Mutating a minibinder against a SnoaL-like protein

The target is a SnoaL-like domain-containing protein from Chromobacterium.

Target sequence: MLAAEVEYLYAHYCEALDEGRIDHWPSFFVDASLYRITTRDNLERDMPLSLVLCKGQAMIRDRALALQKTVMYRNRCQRRMLSGIRVVDGDVDGEGMKTRASFLVYESVGDEPTRLLASGCAHDVVVRQAGALKFKQRLLVIDASVMPDSLVFPI

Starting binder sequence: SSEEVREIQAIAQEVVELLRRRLGRPDLHVSVEEIKGVIIVFIYADDEVIYLYSKKELREFYEQLRR

Modelled complex:
Amino acid sequence: MLAAEVEYLYAHYCEALDEGRIDHWPSFFVDASLYRITTRDNLERDMPLSLVLCKGQAMIRDRALALQKTVMYRNRCQRRMLSGIRVVDGDVDGEGMKTRASFLVYESVGDEPTRLLASGCAHDVVVRQAGALKFKQRLLVIDASVMPDSLVFPI
Amino acid sequence: SSEEVREIQAIAQEVVELLRRRLGRPDLHVSVEEIKGVIIVFIYADDEVIYLYSKKELREFYEQLRR
Repeated sequence: MLAAEVEYLYAHYCEALDEGRIDHWPSFFVDASLYRITTRDNLERDMPLSLVLCKGQAMIRDRALALQKTVMYRNRCQRRMLSGIRVVDGDVDGEGMKTRASFLVYESVGDEPTRLLASGCAHDVVVRQAGALKFKQRLLVIDASVMPDSLVFPI
Repeated sequence: SSEEVREIQAIAQEVVELLRRRLGRPDLHVSVEEIKGVIIVFIYADDEVIYLYSKKELREFYEQLRR
């Protein structure tokens, strides 16, 4: 029951982004939410850097608007793969349920071969709102040792 | 607003300069646009957007880069 609901949340999140429905992206988050992307090596530094940091729906919606208006000169497809989605702690009806998942994002640009754009681990907090699961937090920790070459669309 | 855009442009220029050095990417450029009342910063190379930030995201990112 709950495991199926968690799989549903992640599947629809990835589908929306893979299909280019960026205007739907904010709907996966509660109002007081956090969306953060960083790197593994960056977390180990004295002064960690957040490559993307959106605090609350206002910032998430601003980013979604920007992405909807962004015209990439070369057409591209992204594919998000998640594995090992698991509950670590907590409850969807209280402070939130902590989850972890491994992620891979592949990208194909024009006629070029598909390449791995990013890999890492998602450290999320999921809550129930009006009968549906939503993200209270997404912390995406990319395996790369430094800032990635490109980081435009959400993971 | 014109005043906000100018403020963000100044921050954006410093950000791209720091990124050029930190990433070894002298090819990075920046543009600042206002779209439906939202100020957006595009960091790009060779006609491709590489990073994208809203006004608030850019300010936060700049403060982190300076540390």

All structures and binding effects described here are inferred by computation, not observed in experiments.

1. V38→M, in the binder's second strand, is predicted to bind better than the starting design. Valine touches only target L65, whereas methionine lies against D62, L65, A66 and K69 along a target helix. The longer, flexible side chain probably helps by covering more of that surface, although contacts elsewhere also shift. The mutation is kept, and this design becomes the incumbent, the best so far.

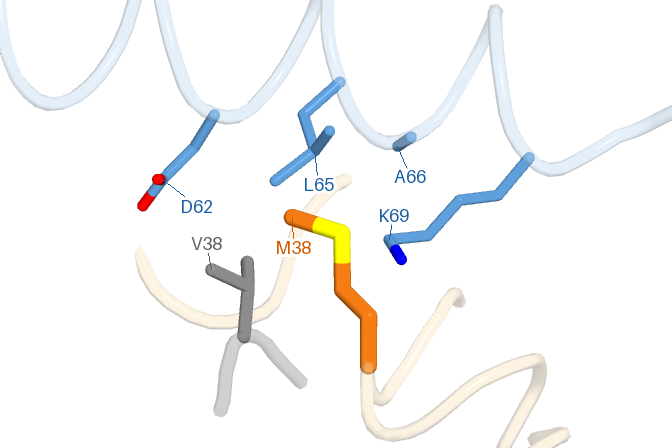
V38→M beside target D62, L65, A66 and K69, with the old side chain gray, the new one orange and the target's residues blue. Each close-up shows one of several predicted models, with close polar atoms joined by dashes; the text goes by what most predictions agree on, which may be fewer bonds.

2. L52→Q, in the third strand, scores far below the incumbent. Leucine packs against target L67, T70 and V152. Glutamine keeps the backbone hydrogen bond to target R63 and adds hydrogen bonds to T70 and the A66 backbone, but gives up the packing. The likely lesson is that new hydrogen bonds do not repay the cost of placing a polar amide in a largely nonpolar site.

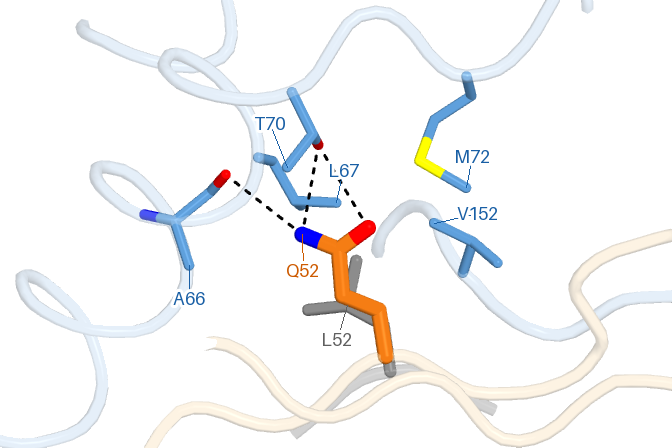
L52→Q with target A66, L67, T70, M72 and V152.

3. With I40→L + Q64→R, predicted binding is greatly reduced. Binder position 40, in the second strand, touches target A66 with either side chain. Position 64, in the second helix, still rests on target L53, but arginine brings a positive charge near target R36. Repulsion there could be responsible, as could leucine's different branching, and the step cannot separate them.

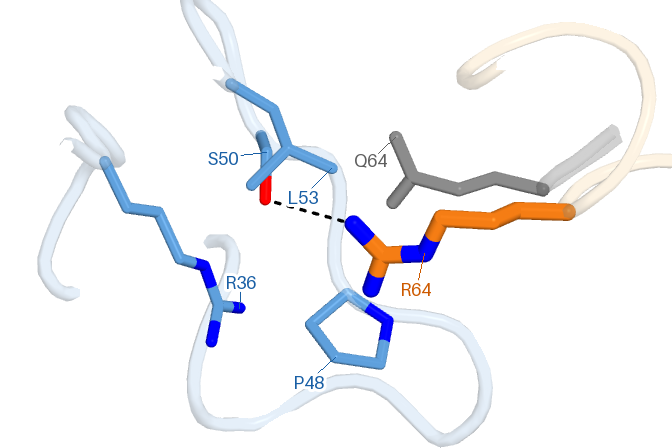
Q64→R with target R36, P48, S50 and L53.

4. I40→L + E60→R comes out far behind in the prediction. Leucine again keeps the contact with target A66. In the binder's second helix, arginine replaces a salt bridge to target K55 with a pairing of like charges, and loses contact with target L53. Charge repulsion is plausible, but this step shares I40→L with the previous one, so that seemingly mild mutation is also a suspect.

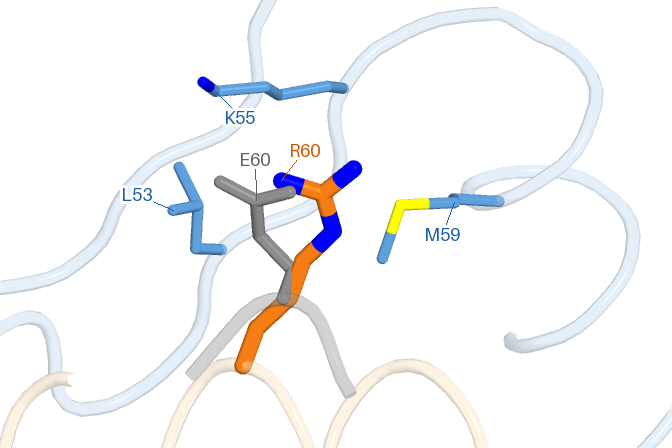
E60→R with target L53, K55 and M59.

5. M38→E + V49→L scores about level with the incumbent. Glutamate at binder position 38 still reaches target L65 and K69 but leaves D62 and A66. In the third strand, leucine keeps valine's contact with target V152 and adds M72. A loss and a gain may cancel, or any long side chain may serve at 38. The incumbent retains M38 and V49.

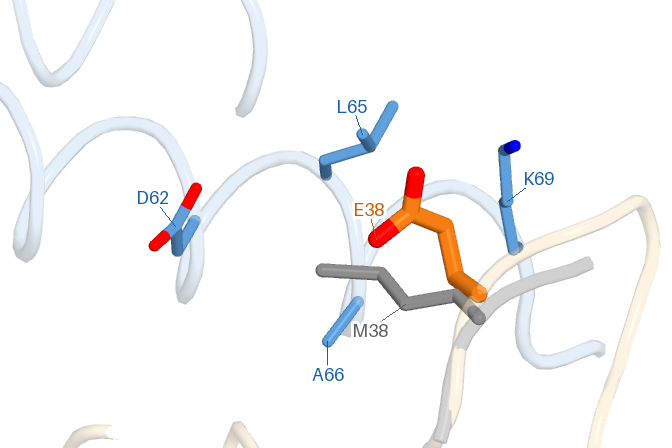
M38→E with target D62, L65, A66 and K69.

6. Predicted binding is essentially unchanged by F42→W, in the second strand. Both rings pack against target T70, and tryptophan, whose ring carries a donor nitrogen, also forms a hydrogen bond to it. The site appears to have room for a larger aromatic group without rewarding it, and F42 stays.

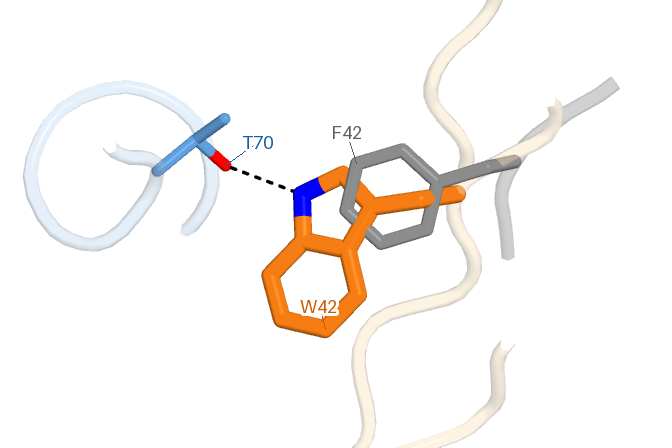
F42→W with target T70.

7. I35→V, in the first strand, is neither superior nor inferior by the score. Valine is one carbon smaller than isoleucine but has the same branching next to the backbone, and it still touches target K69. The extra carbon seems to contribute little.

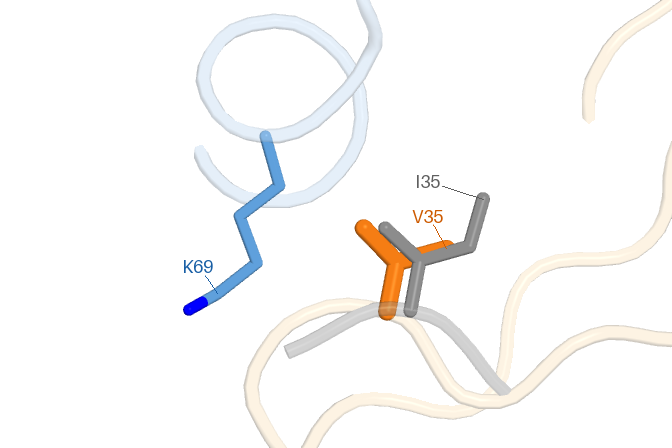
I35→V with target K69.

8. L52→M + F61→E finishes roughly even with the incumbent in the prediction. Methionine keeps the backbone hydrogen bond to target R63 and the packing on L67 and V152, exchanging T70 for contacts with R63 and A66. In the second helix, glutamate gives up phenylalanine's contact with target L49 and only grazes that region. Set beside step 2, this suggests that binder position 52 needs nonpolar character more than leucine's exact shape. Neither mutation is kept.

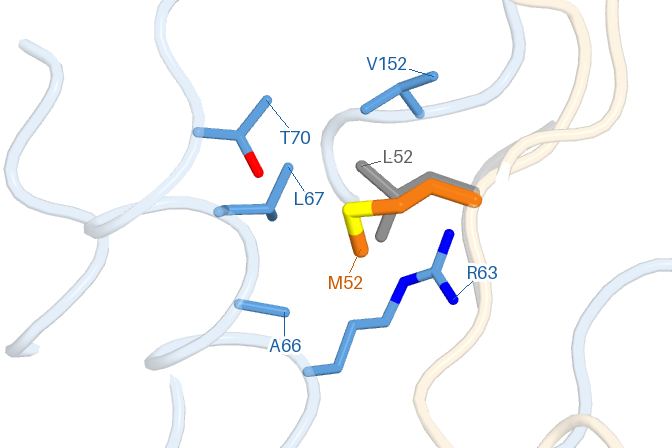
L52→M with target R63, A66, L67, T70 and V152.

9. Y51→L + S54→T is superior to the incumbent by the score. In the binder's third strand, tyrosine touches target L51 and L151, while the new leucine sits against target M147 and L151. In the following loop, threonine keeps serine's contact with target D62 and, being a methyl group larger, also reaches R63. Nearby, binder V49 gains a backbone hydrogen bond to target S150, and binder I50 meets target M147. The strand may be seated more snugly, but neither mutation can be credited alone. Both join M38 in the new incumbent.

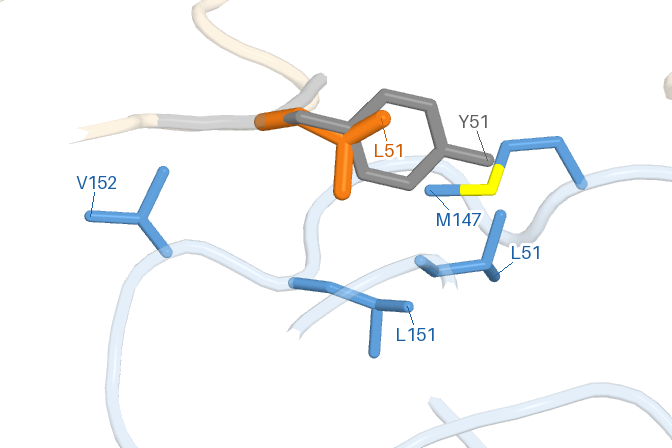
Binder Y51→L with target L51, M147, L151 and V152.

10. L23→G, in the first helix, makes no clear difference to predicted binding. Leucine packs against target L51 and M147, whereas glycine has no side chain and makes no lasting contact. This packing appears dispensable, though rearranged contacts elsewhere may mask a cost. L23 stays.

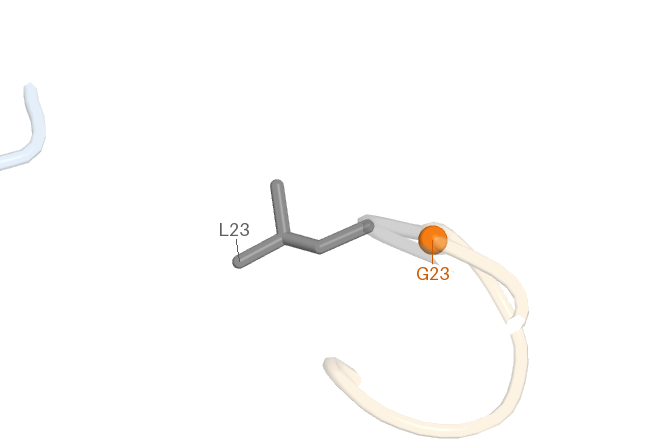
L23→G, with the old binder laid onto the new pose and no target residue near enough to draw.

11. R22→H, also in the first helix, scores about the same as the incumbent. Arginine rests on target L49. Histidine keeps that contact, packs on target R45 and forms hydrogen bonds with N42 and R45. These additions bring no predicted gain, perhaps because the polar groups could bond to water about as well.

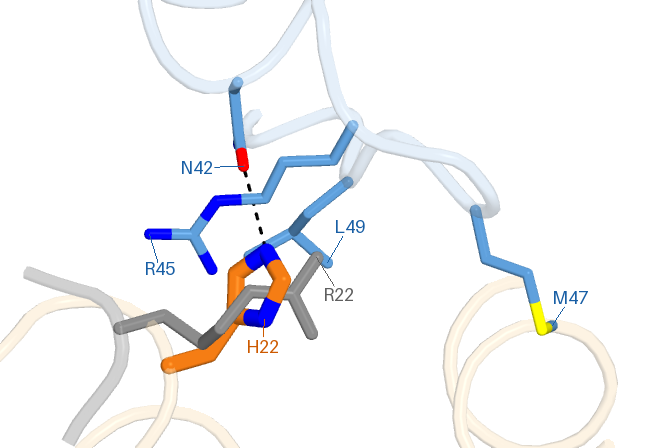
R22→H with target N42, R45, M47 and L49.

12. With R22→H + E48→K, predicted binding again holds steady. Histidine now forms a hydrogen bond to target N42 and packs on N42, M47 and L49. In the third strand, binder E48 has a salt bridge to target R76 but lies near the negative E107, while lysine pairs with target D149 instead. Since R22→H alone changes little, the charge reversal also seems close to neutral, probably because this patch offers a partner for either sign.

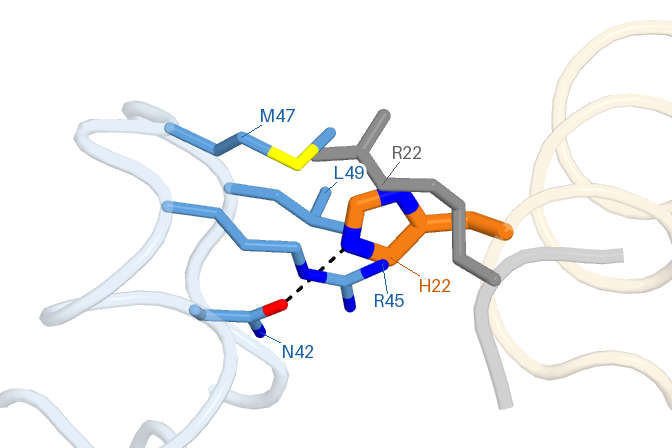
R22→H, in the design that also carries E48→K, with target N42, R45, M47 and L49.

13. K36→D, in the loop between the first two strands, comes out neither ahead nor behind in the prediction. Aspartate stays against target K69 and forms a salt bridge with it. However, the backbone hydrogen bond to K69 disappears, as does binder I35's contact with that residue, and these losses may offset the attraction.

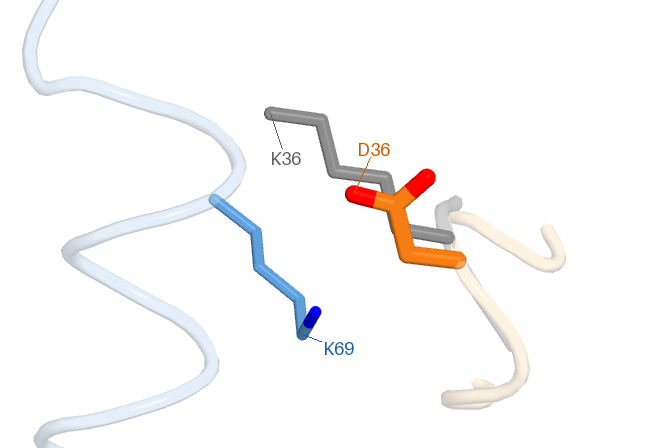
K36→D with target K69.

14. K56→N, early in the second helix, leaves predicted binding much as it was. The long lysine lies against target M59, whereas the shorter asparagine only brushes M59 and D62. That contact is probably a minor one.

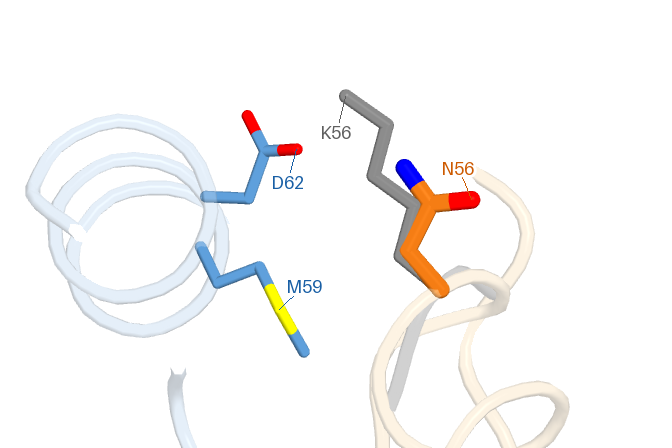
K56→N with target M59 and D62.

15. E57→L, at the next position in that helix, is predicted to bind far worse. Glutamate packs against target C54, M59 and R63 and forms a salt bridge with R63. Leucine still touches M59 and R63, but loses C54 and cannot pair with a charge. The size of the drop suggests that target R63 needs an acidic partner here, for which nonpolar contact is a poor substitute.

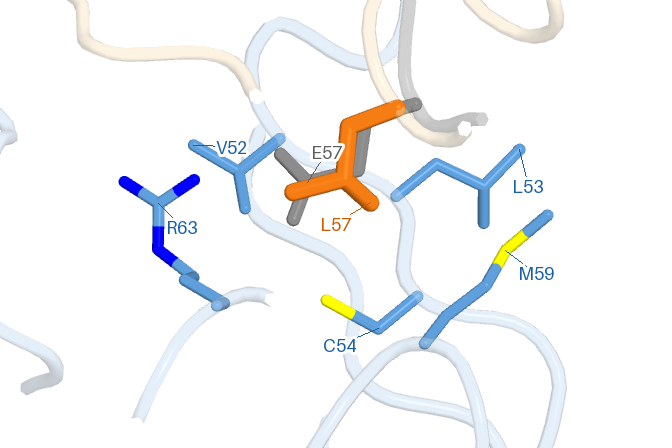
E57→L with target V52, L53, C54, M59 and R63.

16. E60→A scores on a par with the incumbent. Alanine gives up the salt bridge to target K55 and the packing on K55 and L53, staying only faintly in touch with L53 and M59. Unlike its neighbor at binder position 57, this glutamate appears expendable. The drop in step 4 therefore more likely reflects the added positive charge or I40→L than the missing salt bridge.

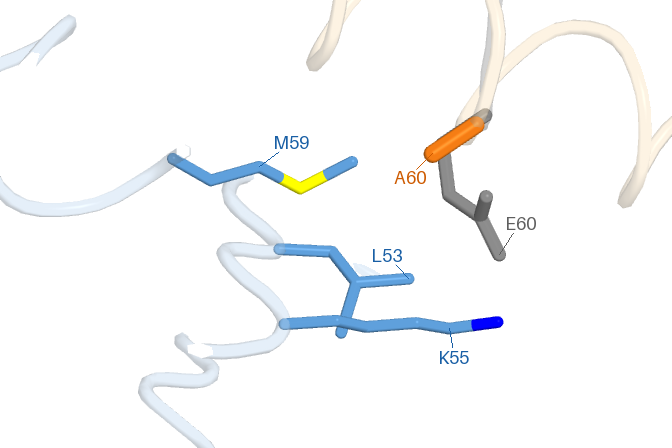
E60→A with target L53, K55 and M59.

17. Predicted binding hardly moves with R22→K. Lysine keeps the positive charge but leaves target L49 and only skims R45 and M47, while binder L65 picks up a contact with L49. Arginine, histidine and lysine all score alike, so binder position 22 seems to have little influence.

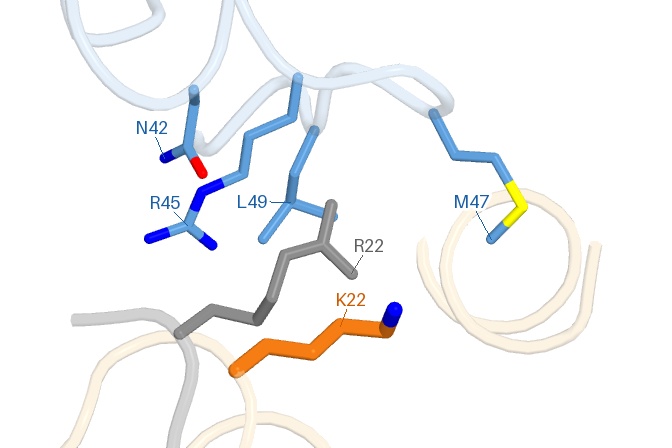
R22→K with target N42, R45, M47 and L49.

18. I50→T + E57→R is far inferior by the score. In the third strand, threonine keeps the backbone pairing with target L151 and the contact with M147, but loses D149. Arginine at binder position 57 abandons target C54, M59 and R63, and turns to L53, packing on it and bonding to its backbone. The lost salt bridge to R63 could account for the drop, as in step 15, although a cost from I50→T cannot be excluded.

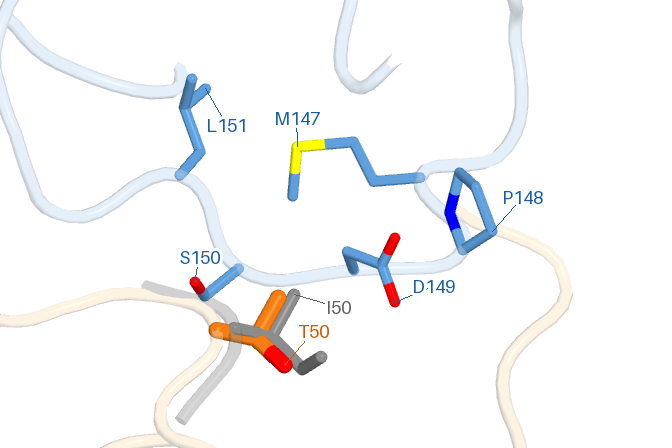
I50→T with target M147, P148, D149, S150 and L151.

19. Binder L51→F ends about even with the incumbent in the prediction. Phenylalanine keeps the contact with target L151 and trades M147 for target L51, much like the earlier tyrosine. A ring is thus tolerated, which hints that the gain in step 9 owes more to losing tyrosine's hydroxyl, or to S54→T, than to a smaller side chain. Leucine stays.

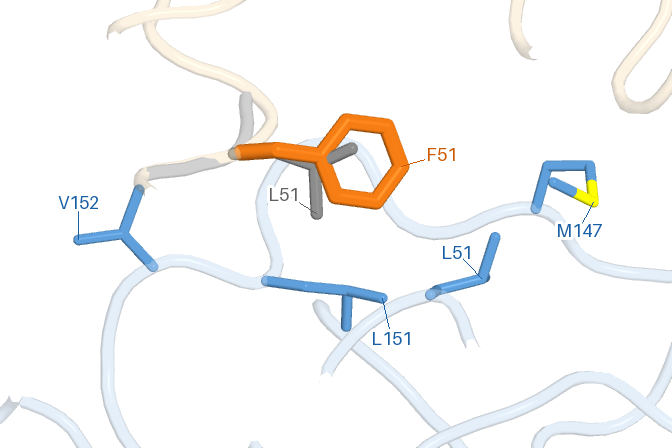
Binder L51→F with target L51, M147, L151 and V152.

The best design overall comes from step 9 and carries V38→M + Y51→L + S54→T. It is predicted to bind better than the starting design, and its interface is modelled with confidence.

Final binder sequence: SSEEVREIQAIAQEVVELLRRRLGRPDLHVSVEEIKGMIIVFIYADDEVILLYTKKELREFYEQLRR

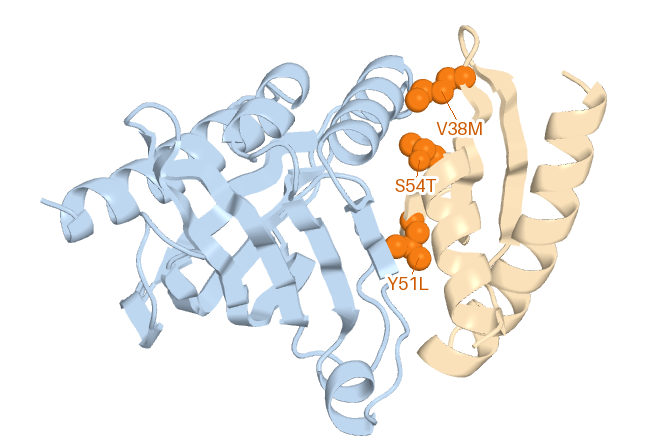
The whole final complex, with the target pale blue, the binder pale orange and the side chains that differ from the start shown as orange spheres.

The predictions favor a binder that engages target R63 from two positions. Binder position 57 should be acidic, to form the salt bridge. Position 52 bonds to R63 through its backbone and should carry a nonpolar side chain, leucine or apparently methionine, against target L67 and V152. Around these, the models favor a long side chain such as methionine at 38, lying along the target helix from D62 to K69, and a nonpolar residue at 51 together with threonine at 54. Binder V49 and I50 hold the third strand against target S150 and L151 through backbone hydrogen bonds.

The predictions most clearly disfavor glutamine at binder position 52 and loss of the acid at 57. I40→L, I50→T and arginine at 60 or 64, near positive target residues, appear only in pairs that score far worse, so they are best avoided although their individual costs are unknown. Positions 22, 23, 35, 36, 42, 48 and 56 tolerate the mutations tried, and the new hydrogen bonds and salt bridges made there bring no predicted gain.